# Reading a Charged Surface: Substitutions in an Antibody Fv Against a PIN Domain

The target was a PIN domain-containing protein from the Microgenomates group, and the sequence used may be one domain of it. PIN domains are best known as nucleases. The site posed a problem of mixed chemistry: acidic and basic side chains lay close together, with aromatic rings, a proline and a valine between them. A binder had to match each charge with its opposite while still covering the greasy patches. The binder was an antibody Fv, made of a heavy-chain variable domain (VH) and a light-chain variable domain (VL).

Target: MDRVVLDTDTLIDYSKGYAPWIDTAMQTGSIRPVLPTIVIAEFFASKTLDDPYEIEVADRTFALFDRQDLTEPIAKTLGGLLRHKTYPVGAGTADLIIAATALSLQAPLATRNTAHFRSIPGLAFFPKVLP

Starting design, VH and VL: VH: QVQLQESGPGLVKPSETLSLTCAVSGYSIRFNGAWGWIRQPPGKGLEWIGSIVNTIITSYNPSLKSRVTISVDTSKNQFSLKLSSVTAADTAVYYCAGGRGSGDTFENWGQGTLVTVSS VL: QSVLTQPPSVSAAPGQKVTISCSGSSSNIGRYEVSWYQQLPGTAPKRLIYDNNKRPSGIPDRFSGSKSGTSATLGITGLQTGDEADYYCGTYGKGKVMVFGGGTKLEIK

Predicted complex (target, then binder):
């Protein structure tokens, strides 16, 4: 069972039903999705999460995945990206943390925007999400 | 592709409980999803009755909440509506609808079933 | 009265364009994405637009949606007689309840 790191847009797509491949892959055991906790922070930025029903739904959704905190090894990987400036112009901090998580875990990143990340050396991508 | 089909009695007596089942095919309802019931009285608009999200989290139309129960049978891949204490005002076409994702906005609809409340 | 307000009817000639408005509040359209549904006579509703402005596969690009503040708009260009139907907006609101507009009857004259 191979790990796949999810970015924020992929988690949002999953919550909306636009990434059914995640359910299929978990059911068959072909992949193990990993959710960086910075993705949780971005997801919780929506004002819809002021609603207790939305919080409960979100928490149940997160519970489906292995959550991955920004650990010291991942932080050191992030530091390397920053030191060598090997990331696209305009990349946000959350994107870099997500990429560093994928690199440190030696796992591909599932994203619908591979162009956003492709300048990062060593970063592999999970095949495109089916609509 | 996800397909939905309503089933249940077309005639219900006043004061009794209206009970409908929706069979889902092409997707397991135990996965991330939202599944709901919408009704439409003859010649009128759509009224959401309630939904169940990820098999357990329910929300109901506040005007109907005291009379509505929505439940899931994962072994049969079905979800159900019970509406108690019906009156003629509950006569409507009843649709089940839903789809993948906890935030679904009724991607898929059943064909609808008319339920008449009459003695 | 519907939480989301739509005009009761609109009409236009074949080939023309029409817009259908949907007015809500900060607790529904202001926070949640809007969907639009077409209901042809005698049929179940079909989702035309989701996430404010996205079309499901198979929906022609002459259908469009937009949202600004607490209002949403469905646009239909190149009107065809087969577009004669009832159109509903829908969204989530406070308490995670789903709300629909009252519906707009589109007449093609």
């Amino acid at each position: 069972m191979d790990r796949v790191v999810l970015d924020t847009d992929t988690l949002i797509d999953y919550s909306k039903g636009y990434a059914p491949w995640i359910d299929t892959a978990m059911q068959t055991g072909s992949i193990r999705p990993v959710l960086p906790t910075i993705v949780i922070a971005e997801f919780f930025a929506s004002k819809t999460l002021d609603d207790p029903y939305e919080i409960e739904v979100a928490d149940r959704t997160f519970a489906l995945f292995d959550r991955q905190d920004l650990t010291e090894p991942i932080a050191k990987t992030l530091g390397g990206l920053l030191r060598h400036k090997t990331y696209p112009v305009g990349a946000g901090t959350a994107d870099l943390i997500i990429a560093a998580t994928a690199l440190s875990l030696q796992a591909p990143l599932a994203t619908r925007n591979t162009a956003h990340f492709r300048s990062i050396p060593g970063l592999a991508f999970f095949p495109k999400v089916l609509p | 592709q996800v397909q939905l089909q309503e089933s249940g009695p077309g005639l219900v007596k006043p004061s009794e409980t209206l009970s409908l089942t929706c069979a889902v095919s092409g997707y397991s309802i135990r996965f991330n999803g939202a599944w709901g019931w919408i009704r439409q009285p003859p010649g009128k608009g759509l009224e959401w009755i309630g939904s169940i999200v990820n098999t357990i989290i329910t929300s109901y139309n506040p005007s109907l909440k005291s009379r509505v129960t929505i439940s899931v049978d994962t072994s049969k891949n079905q979800f159900s509506l019970k509406l108690s204490s019906v009156t003629a005002a509950d006569t409507a076409v009843y649709y089940c609808a839903g789809g993948r994702g906890s935030g679904d906005t009724f991607e898929n609809w059943g064909q609808g079933t008319l339920v008449t409340v009459s003695s | 009265q519907s939480v989301l307000t739509q005009p009761p009817s609109v009409s236009a000639a074949p080939g023309q364009k029409v817009t259908i408005s949907c007015s809500g509040s900060s607790s529904n359209i202001g926070r949640y994405e809007v969907s639009w549904y077409q209901q042809l006579p005698g049929t179940a509703p079909k989702r035309l637009i989701y996430d404010n402005n996205k079309r499901p596969s198979g929906i022609p690009d002459r259908f469009s949606g937009s949202k600004s503040g607490t209002s949403a708009t469905l646009g239909i260009t190149g009107l065809q007689t087969g577009d004669e139907a009832d159109y509903y907006c829908g969204t989530y609101g406070k308490g995670k309840v789903m709300v629909f507009g009252g519906g707009t009857k589109l007449e093609i004259k």

Residues are numbered sequentially along each chain shown, not by an antibody scheme. Everything reported here about structure and binding was computed, and none of it has been tested at the bench.

On the target, the acidic residues were D23, D50, D51, E54 and E56, and the basic ones K16, K47 and R60. In the starting design, VH lay over Y14 to Q27 and over the helix carrying E56, V57 and R60. VL covered K16, Y18 and the stretch from K47 to E54. Three VL side chains made salt bridges: E33 and D51 with the target's K16, and K96 with its E54. Each variant below was built on the baseline, meaning the best design so far.

## 1. VL D51Y with VL G93L

This variant combined D51Y in CDR-L2 with G93L in CDR-L3. It ranked lower than the baseline, so the starting design was kept. In the baseline, VL D51 formed a salt bridge with the target's K16, and it also hydrogen-bonded to and packed against Y18. VL G93 had only marginal contact with D51 of the target. The variant's modelled placement was too uncertain to read new contacts from. Losing a negative charge beside K16 may have contributed, but the pair cannot show which substitution mattered.

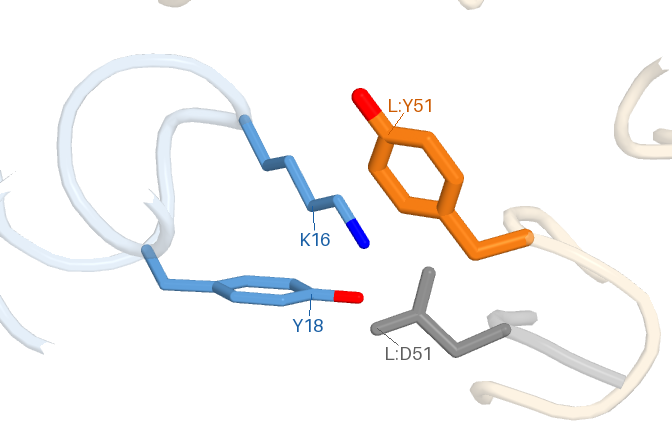
Close-up of VL D51Y, with the old side chain in gray, the new one in orange and the target's K16 and Y18 in blue. In every panel, a dashed line is a polar contact in that particular model; the description keeps to bonds found in a majority of the models.

## 2. VH N32W

Here a single substitution, N32W, was made in CDR-H1. It was predicted to be severely damaging, and the baseline did not change. The asparagine side chain had hydrogen-bonded to the backbone of the target's Y14 and packed against that residue. No reliable placement was predicted for the tryptophan. A likely reason is size: a large indole replaced a small polar side chain that was already in close contact, and it could not be expected to keep the same hydrogen bond.

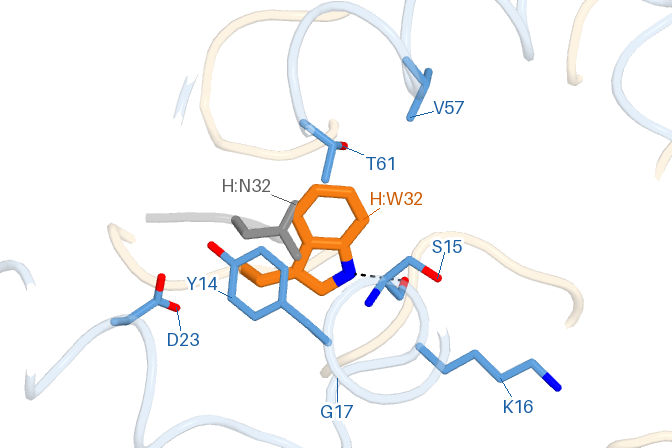
Close-up of VH N32W, with the target's Y14, S15, K16, G17, D23, V57 and T61 drawn.

## 3. VH I56V with VL R31K

This variant joined I56V in CDR-H2 to R31K in CDR-L1. It ranked higher, and both substitutions were carried forward into a new baseline. VH V56 still packed on the target's R60, as the isoleucine had. On VL, the R31 side chain had hydrogen-bonded to the backbone of K47, whereas K31 packed on K47 instead. Both changes were conservative, one aliphatic for another and one basic residue for another. The contacts do not explain the gain, and it cannot be divided between the two.

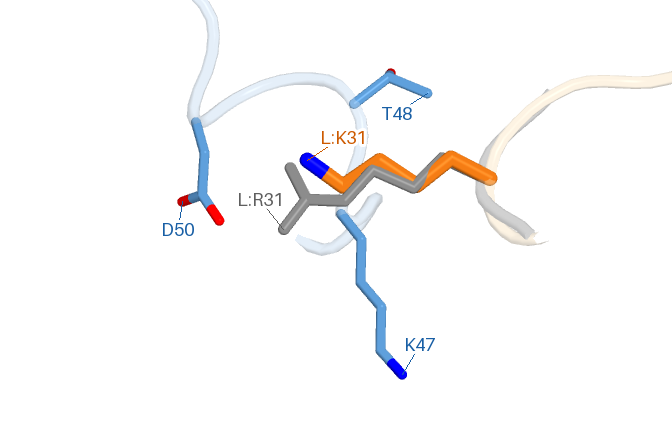
Close-up of VL R31K, with the target's K47, T48 and D50 drawn.

## 4. VH V56R with VH R100K

V56R in CDR-H2 was paired with R100K in CDR-H3. The pair was predicted to strengthen binding, and it became the baseline. At position 56, packing on the target's R60 gave way to an arginine lying near that same residue, a like-charge pairing that would not normally be sought. At position 100, the arginine had packed on P20, and the lysine packed on both G17 and P20. The backbone of VH N32 also gained a hydrogen bond to D23. The added contacts may have outweighed the charge clash, though neither substitution was tested alone.

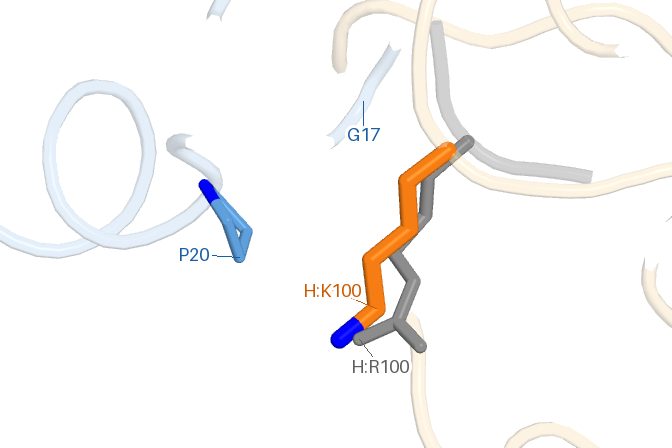
Close-up of VH R100K, with the target's G17 and P20 drawn.

## 5. VL Y32D with VL Y50N

Two VL tyrosines were replaced, with Y32D in CDR-L1 and Y50N in the framework. The variant ranked far lower, and the baseline stood. VL Y32 had packed on T48 and E54 of the target and hydrogen-bonded to E54. The aspartate that replaced it sat close to E54, acid facing acid. VL Y50 had packed on Y18, while N50 hydrogen-bonded to it. VH R56 gained packing on R60, and the VH N32 backbone lost its bond to D23. Repulsion at E54 is a plausible contributor, but the effect of Y50N was not separated from it.

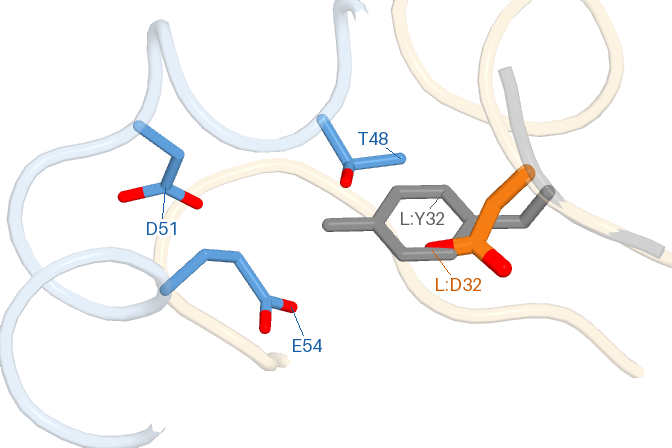
Close-up of VL Y32D, with the target's T48, D51 and E54 drawn.

## 6. VL G95S with VL K96F

Neighbouring residues in CDR-L3 changed together, G95S and K96F. Binding was predicted to weaken greatly, and neither substitution was kept. In the baseline, the G95 backbone hydrogen-bonded to D51 of the target, and K96 packed on Y53 and E54 while forming a salt bridge with E54. In the variant, the S95 backbone bonded to R60, and F96 packed on Y53, E56, V57 and R60. The whole binder had settled in a different pose, so this was more than a local swap. Phenylalanine carries no charge to pair with E54, which may be part of the reason.

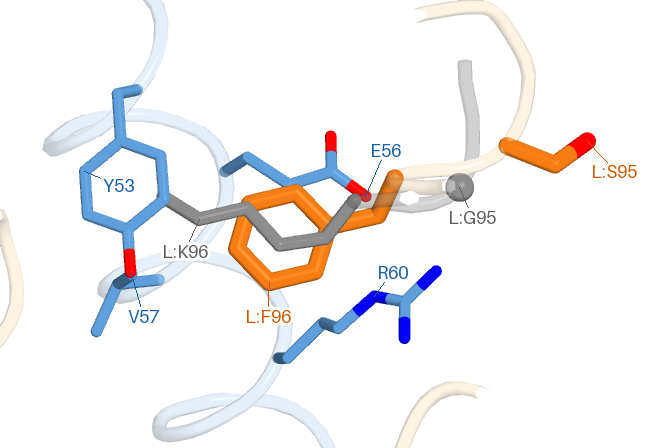
Close-up of VL K96F and G95S, with the old binder laid onto the new pose and the target's Y53, E56, V57 and R60 drawn.

## 7. VH N54L with VH K100I

This variant put N54L in CDR-H2 and K100I in CDR-H3. It ranked about level with the baseline, which was retained. VH N54 had made only slight contact with the target's T61, whereas L54 packed on R60. VH I100 packed on G17 and P20, just as the lysine had. Elsewhere, VH R56 gained packing on R60, and VL K31 gained a salt bridge with D50. These apparent gains brought no predicted benefit overall, and the contacts do not say why.

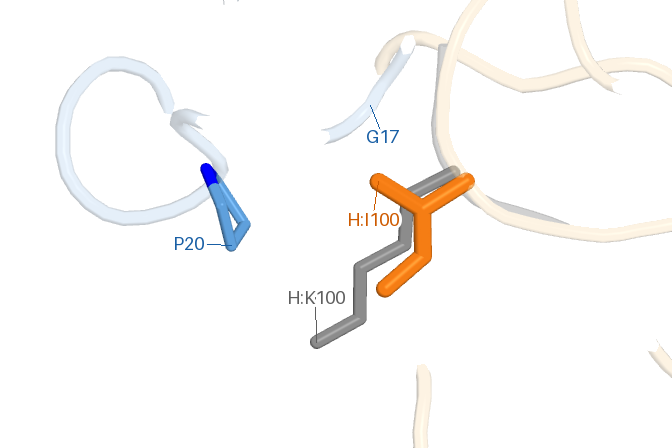
Close-up of VH K100I, with the target's G17 and P20 drawn.

## 8. VH F31E with VH T58Y

F31E in CDR-H1 was combined with T58Y in CDR-H2. The result was a far lower rank, and the baseline was unchanged. VH F31 had packed on D23 and Q27 of the target, while T58 had only grazed Y53. Neither new side chain could be placed with confidence. Glutamate would bring a negative charge towards D23 in place of an aromatic ring, a reasonable suspect, but the added bulk of Y58 could also have contributed.

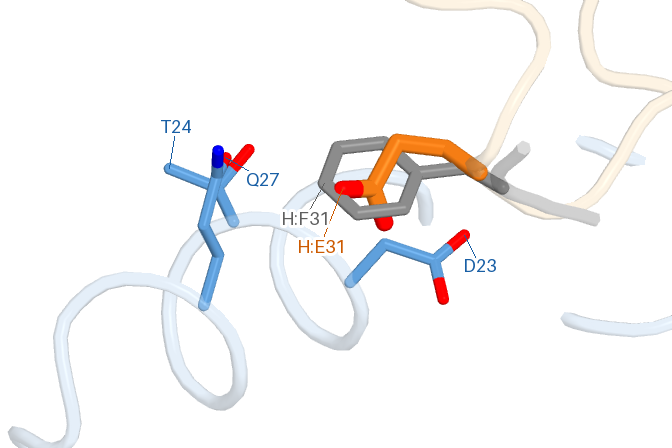
Close-up of VH F31E, with the variant laid onto the earlier design's pose and the target's D23, T24 and Q27 drawn.

## 9. VH R56Y with VL Y50D

This variant paired R56Y in CDR-H2 with Y50D in the VL framework. It was predicted to be tolerated, with no clear change in rank, so the baseline stayed in place. VH R56 had sat near the like-charged R60, whereas Y56 both hydrogen-bonded to R60 and packed on it. VL D50 hydrogen-bonded to Y18, where the tyrosine had packed. VL K31 gained a salt bridge with D50 of the target. Against this, VL E33 lost its salt bridge with K16, the VH S102 side chain lost its bond to the S15 backbone, and the VH N32 backbone lost its bond to D23. Gains and losses may have roughly cancelled.

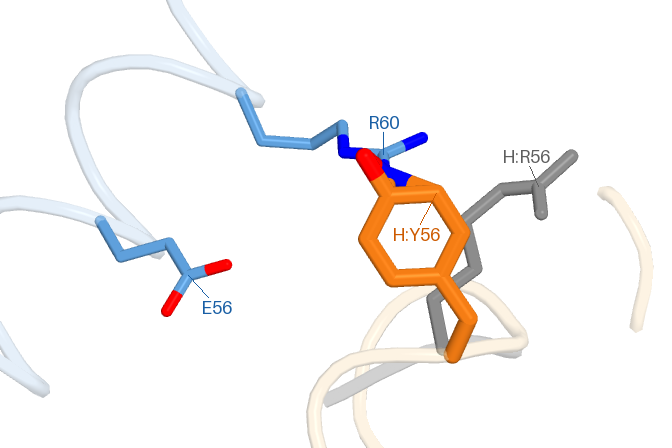
Close-up of VH R56Y, with the target's E56 and R60 drawn.

## 10. VL K94R with VL G95Q

Both substitutions, K94R and G95Q, fell in CDR-L3. The variant ranked lower, and the baseline was kept. Position 94 had little contact with the target's D51 before or after. The backbone at position 95 kept its hydrogen bond to D51, and the Q95 side chain added packing on Y53. VH R56 also gained packing on R60. Nothing in these contacts accounts for the drop.

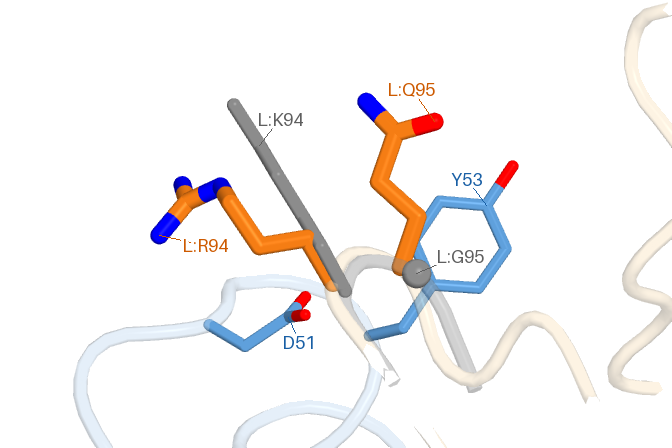
Close-up of VL G95Q and K94R, with the target's D51 and Y53 drawn.

## 11. VL D51Y

D51Y in CDR-L2 was made alone this time, on the newer baseline. It was predicted to weaken binding, and the aspartate stayed. VL D51 had held a salt bridge with K16 as well as a hydrogen bond and packing with Y18. Y51 still packed on K16 and Y18, but the salt bridge and the hydrogen bond were gone. The likely reason is charge: a neutral ring cannot replace an acid beside a lysine. With no partner substitution, the predicted loss belongs to D51Y itself.

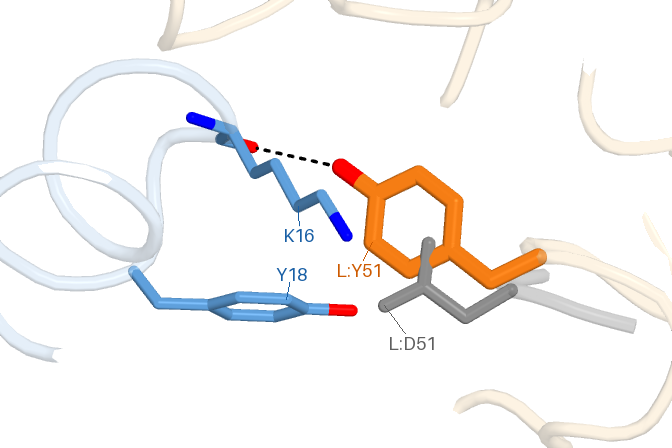
Close-up of VL D51Y, with the target's K16 and Y18 drawn.

## 12. VH Y27T with VH G101T

Y27T in CDR-H1 was joined to G101T in CDR-H3. This pair was predicted to be highly damaging, and it was not carried forward. The VH Y27 side chain had hydrogen-bonded to D23 of the target. VH G101 lay lightly against Y14, S15, K16 and G17. The variant's pose was too uncertain for contacts to be assigned. Extra bulk at a glycine so near the target may have caused crowding, although the loss of the tyrosine is an equally open explanation.

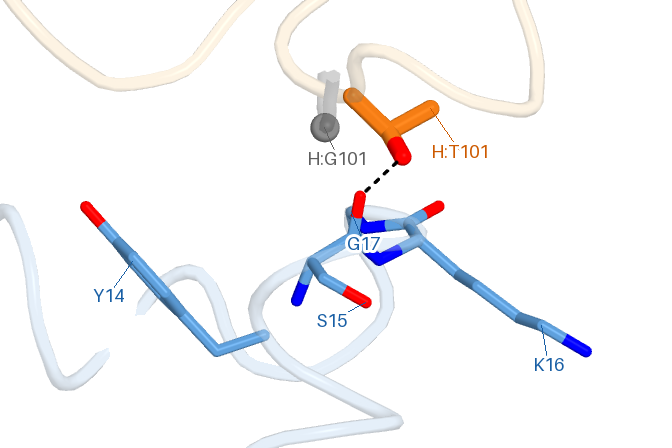
Close-up of VH G101T, with the target's Y14, S15, K16 and G17 drawn.

## 13. VH K100S with VL K96L

Each CDR3 lost a lysine here, through VH K100S and VL K96L. The variant ranked far lower, leaving the baseline as it was. VH K100 had packed on G17 and P20. VL K96 had packed on Y53 and E54 and formed a salt bridge with E54. The model gave no dependable placement for either replacement. Leucine cannot pair with the charge on E54, and serine offers less surface for packing. Either could have contributed.

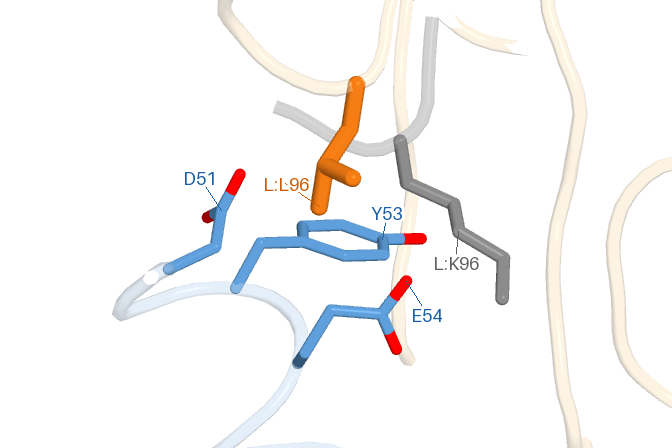
Close-up of VL K96L, with the variant laid onto the earlier design's pose and the target's D51, Y53 and E54 drawn.

## 14. VH G103S

A single substitution, G103S, was made in CDR-H3. It was predicted to be advantageous and became part of the baseline. The glycine had formed a backbone-to-backbone hydrogen bond with S15 of the target, and the serine kept it. No new contact from the serine side chain appeared, so the contacts do not explain the gain. They show only that the small side chain fitted without disturbing the existing bond.

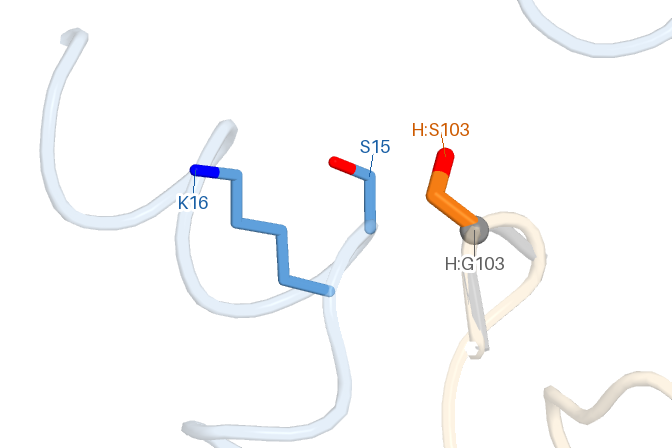
Close-up of VH G103S, with the target's S15 and K16 drawn.

## 15. VH N54L with VL K96R

N54L in CDR-H2 returned, now with K96R in CDR-L3. The variant ranked higher, and both substitutions joined the baseline. VH N54 had no lasting contact with the target, whereas L54 packed on R60, and VH R56 gained packing there too. VL R96 kept the salt bridge with E54 and packed on Y53 and V57, where the lysine had packed on Y53 and E54. VH K100 lost its packing on G17. Keeping the positive charge opposite E54 while reaching V57 may have helped, but the pair does not isolate either substitution.

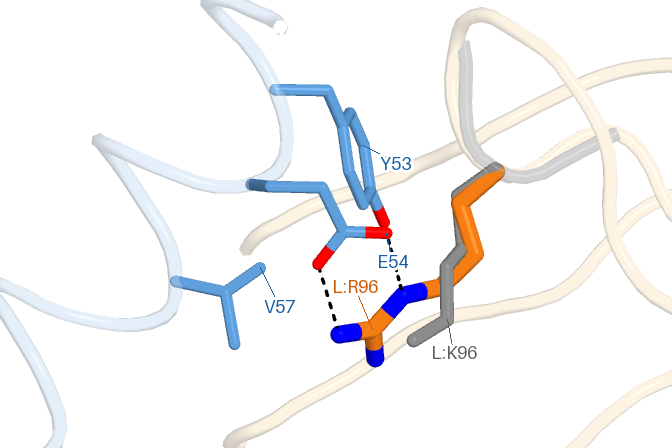
Close-up of VL K96R, with the target's Y53, E54 and V57 drawn.

## 16. VH F31N with VH S103R

F31N in CDR-H1 was combined with S103R in CDR-H3. The ranking was essentially unchanged, and the baseline was retained. VH F31 had packed on D23 and Q27, while N31 packed on D23 and hydrogen-bonded to Q27. VH R103 kept the backbone bond with S15 and added a hydrogen bond to T48. VL R96 shifted its packing from V57 to E54. Polar contacts may have made up for the lost aromatic surface, though opposing effects of the two substitutions could look the same.

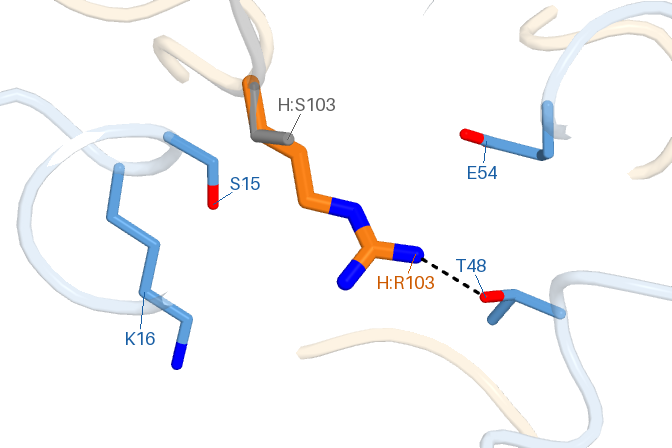
Close-up of VH S103R, with the target's S15, K16, T48 and E54 drawn.

## 17. VH F31Y with VH G101A

This variant carried F31Y in CDR-H1 and G101A in CDR-H3. It was predicted to weaken binding greatly, and the baseline was kept. VH F31 had packed on D23 and Q27, whereas Y31 packed on M26 and Q27. VH A101 packed on K16, where the glycine had made only light contact. The VH S103 side chain gained a bond to the S15 backbone. Across the interface, VL Y32 lost its packing on T48 and E54 and its hydrogen bond to E54. Those distant losses may account for much of the drop, but which substitution led to them is unresolved.

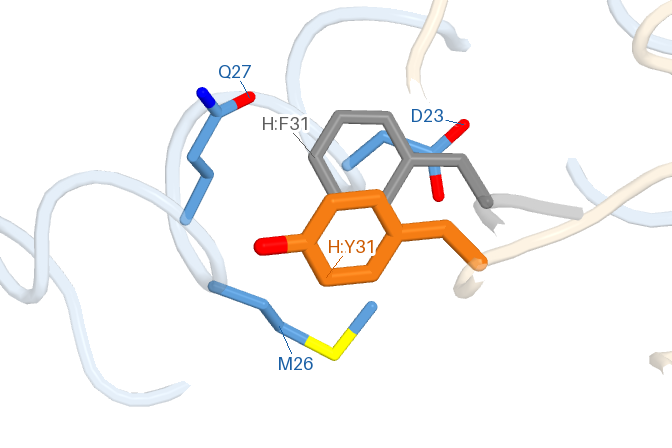
Close-up of VH F31Y, with the target's D23, M26 and Q27 drawn.

## The best design and what this target wants

The best design was the baseline set by variant 15. Relative to the start, it carried VH N54L, I56R, R100K and G103S, and VL R31K and K96R. It was predicted to rank far above the starting design.

Best design, VH and VL: VH: QVQLQESGPGLVKPSETLSLTCAVSGYSIRFNGAWGWIRQPPGKGLEWIGSIVLTRITSYNPSLKSRVTISVDTSKNQFSLKLSSVTAADTAVYYCAGGKGSSDTFENWGQGTLVTVSS VL: QSVLTQPPSVSAAPGQKVTISCSGSSSNIGKYEVSWYQQLPGTAPKRLIYDNNKRPSGIPDRFSGSKSGTSATLGITGLQTGDEADYYCGTYGKGRVMVFGGGTKLEIK

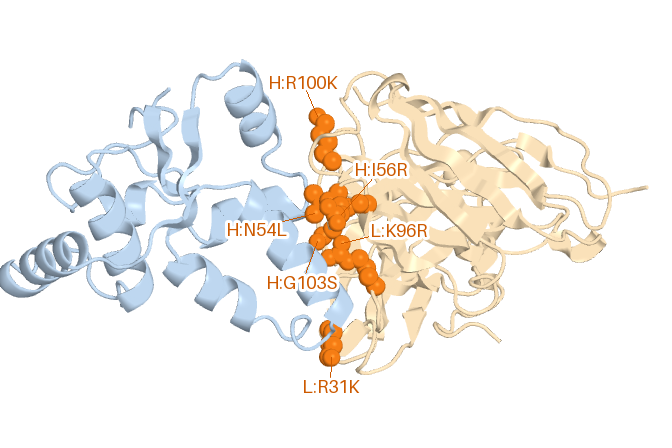
The whole final complex, with the target in pale blue, the binder in pale orange and the side chains that differ from the start shown as orange spheres.

The predictions favored matching charges on the VL side. An acid at VL 51 suited the target's K16 and Y18, and its replacement by tyrosine alone ranked lower. A basic residue at VL 96 suited E54: lysine and arginine both served, while the variants with phenylalanine or leucine ranked far lower, each alongside a second substitution. Tyrosine at VL 32 covered T48 and E54, and an acid there is best avoided, with the caveat that Y32D was tested only in a pair.

On VH, the clearest single result was at position 32, where a small asparagine fitted against Y14 and tryptophan was strongly disfavored. Position 103 accepted serine while its backbone held S15. Glycine is the safer choice at VH 101, since both variants that enlarged it ranked far lower, though never on its own. At VH 31, phenylalanine remained the best supported choice against D23 and Q27. Asparagine was tolerated there in a pair, while the variants carrying glutamate or tyrosine fell sharply.

Other VH positions were more forgiving. Near R60, position 56 accepted valine, arginine or tyrosine in paired variants, and leucine at 54 added packing. At VH 100, facing P20, a side chain with some length, whether lysine, arginine or isoleucine, was predicted to serve better than serine, again with doubt because of the pairing. The broad advice the predictions support is to keep opposite charges facing each other, keep side chains small where VH sits close to Y14 and K16, and distrust a new contact until the design as a whole ranks higher.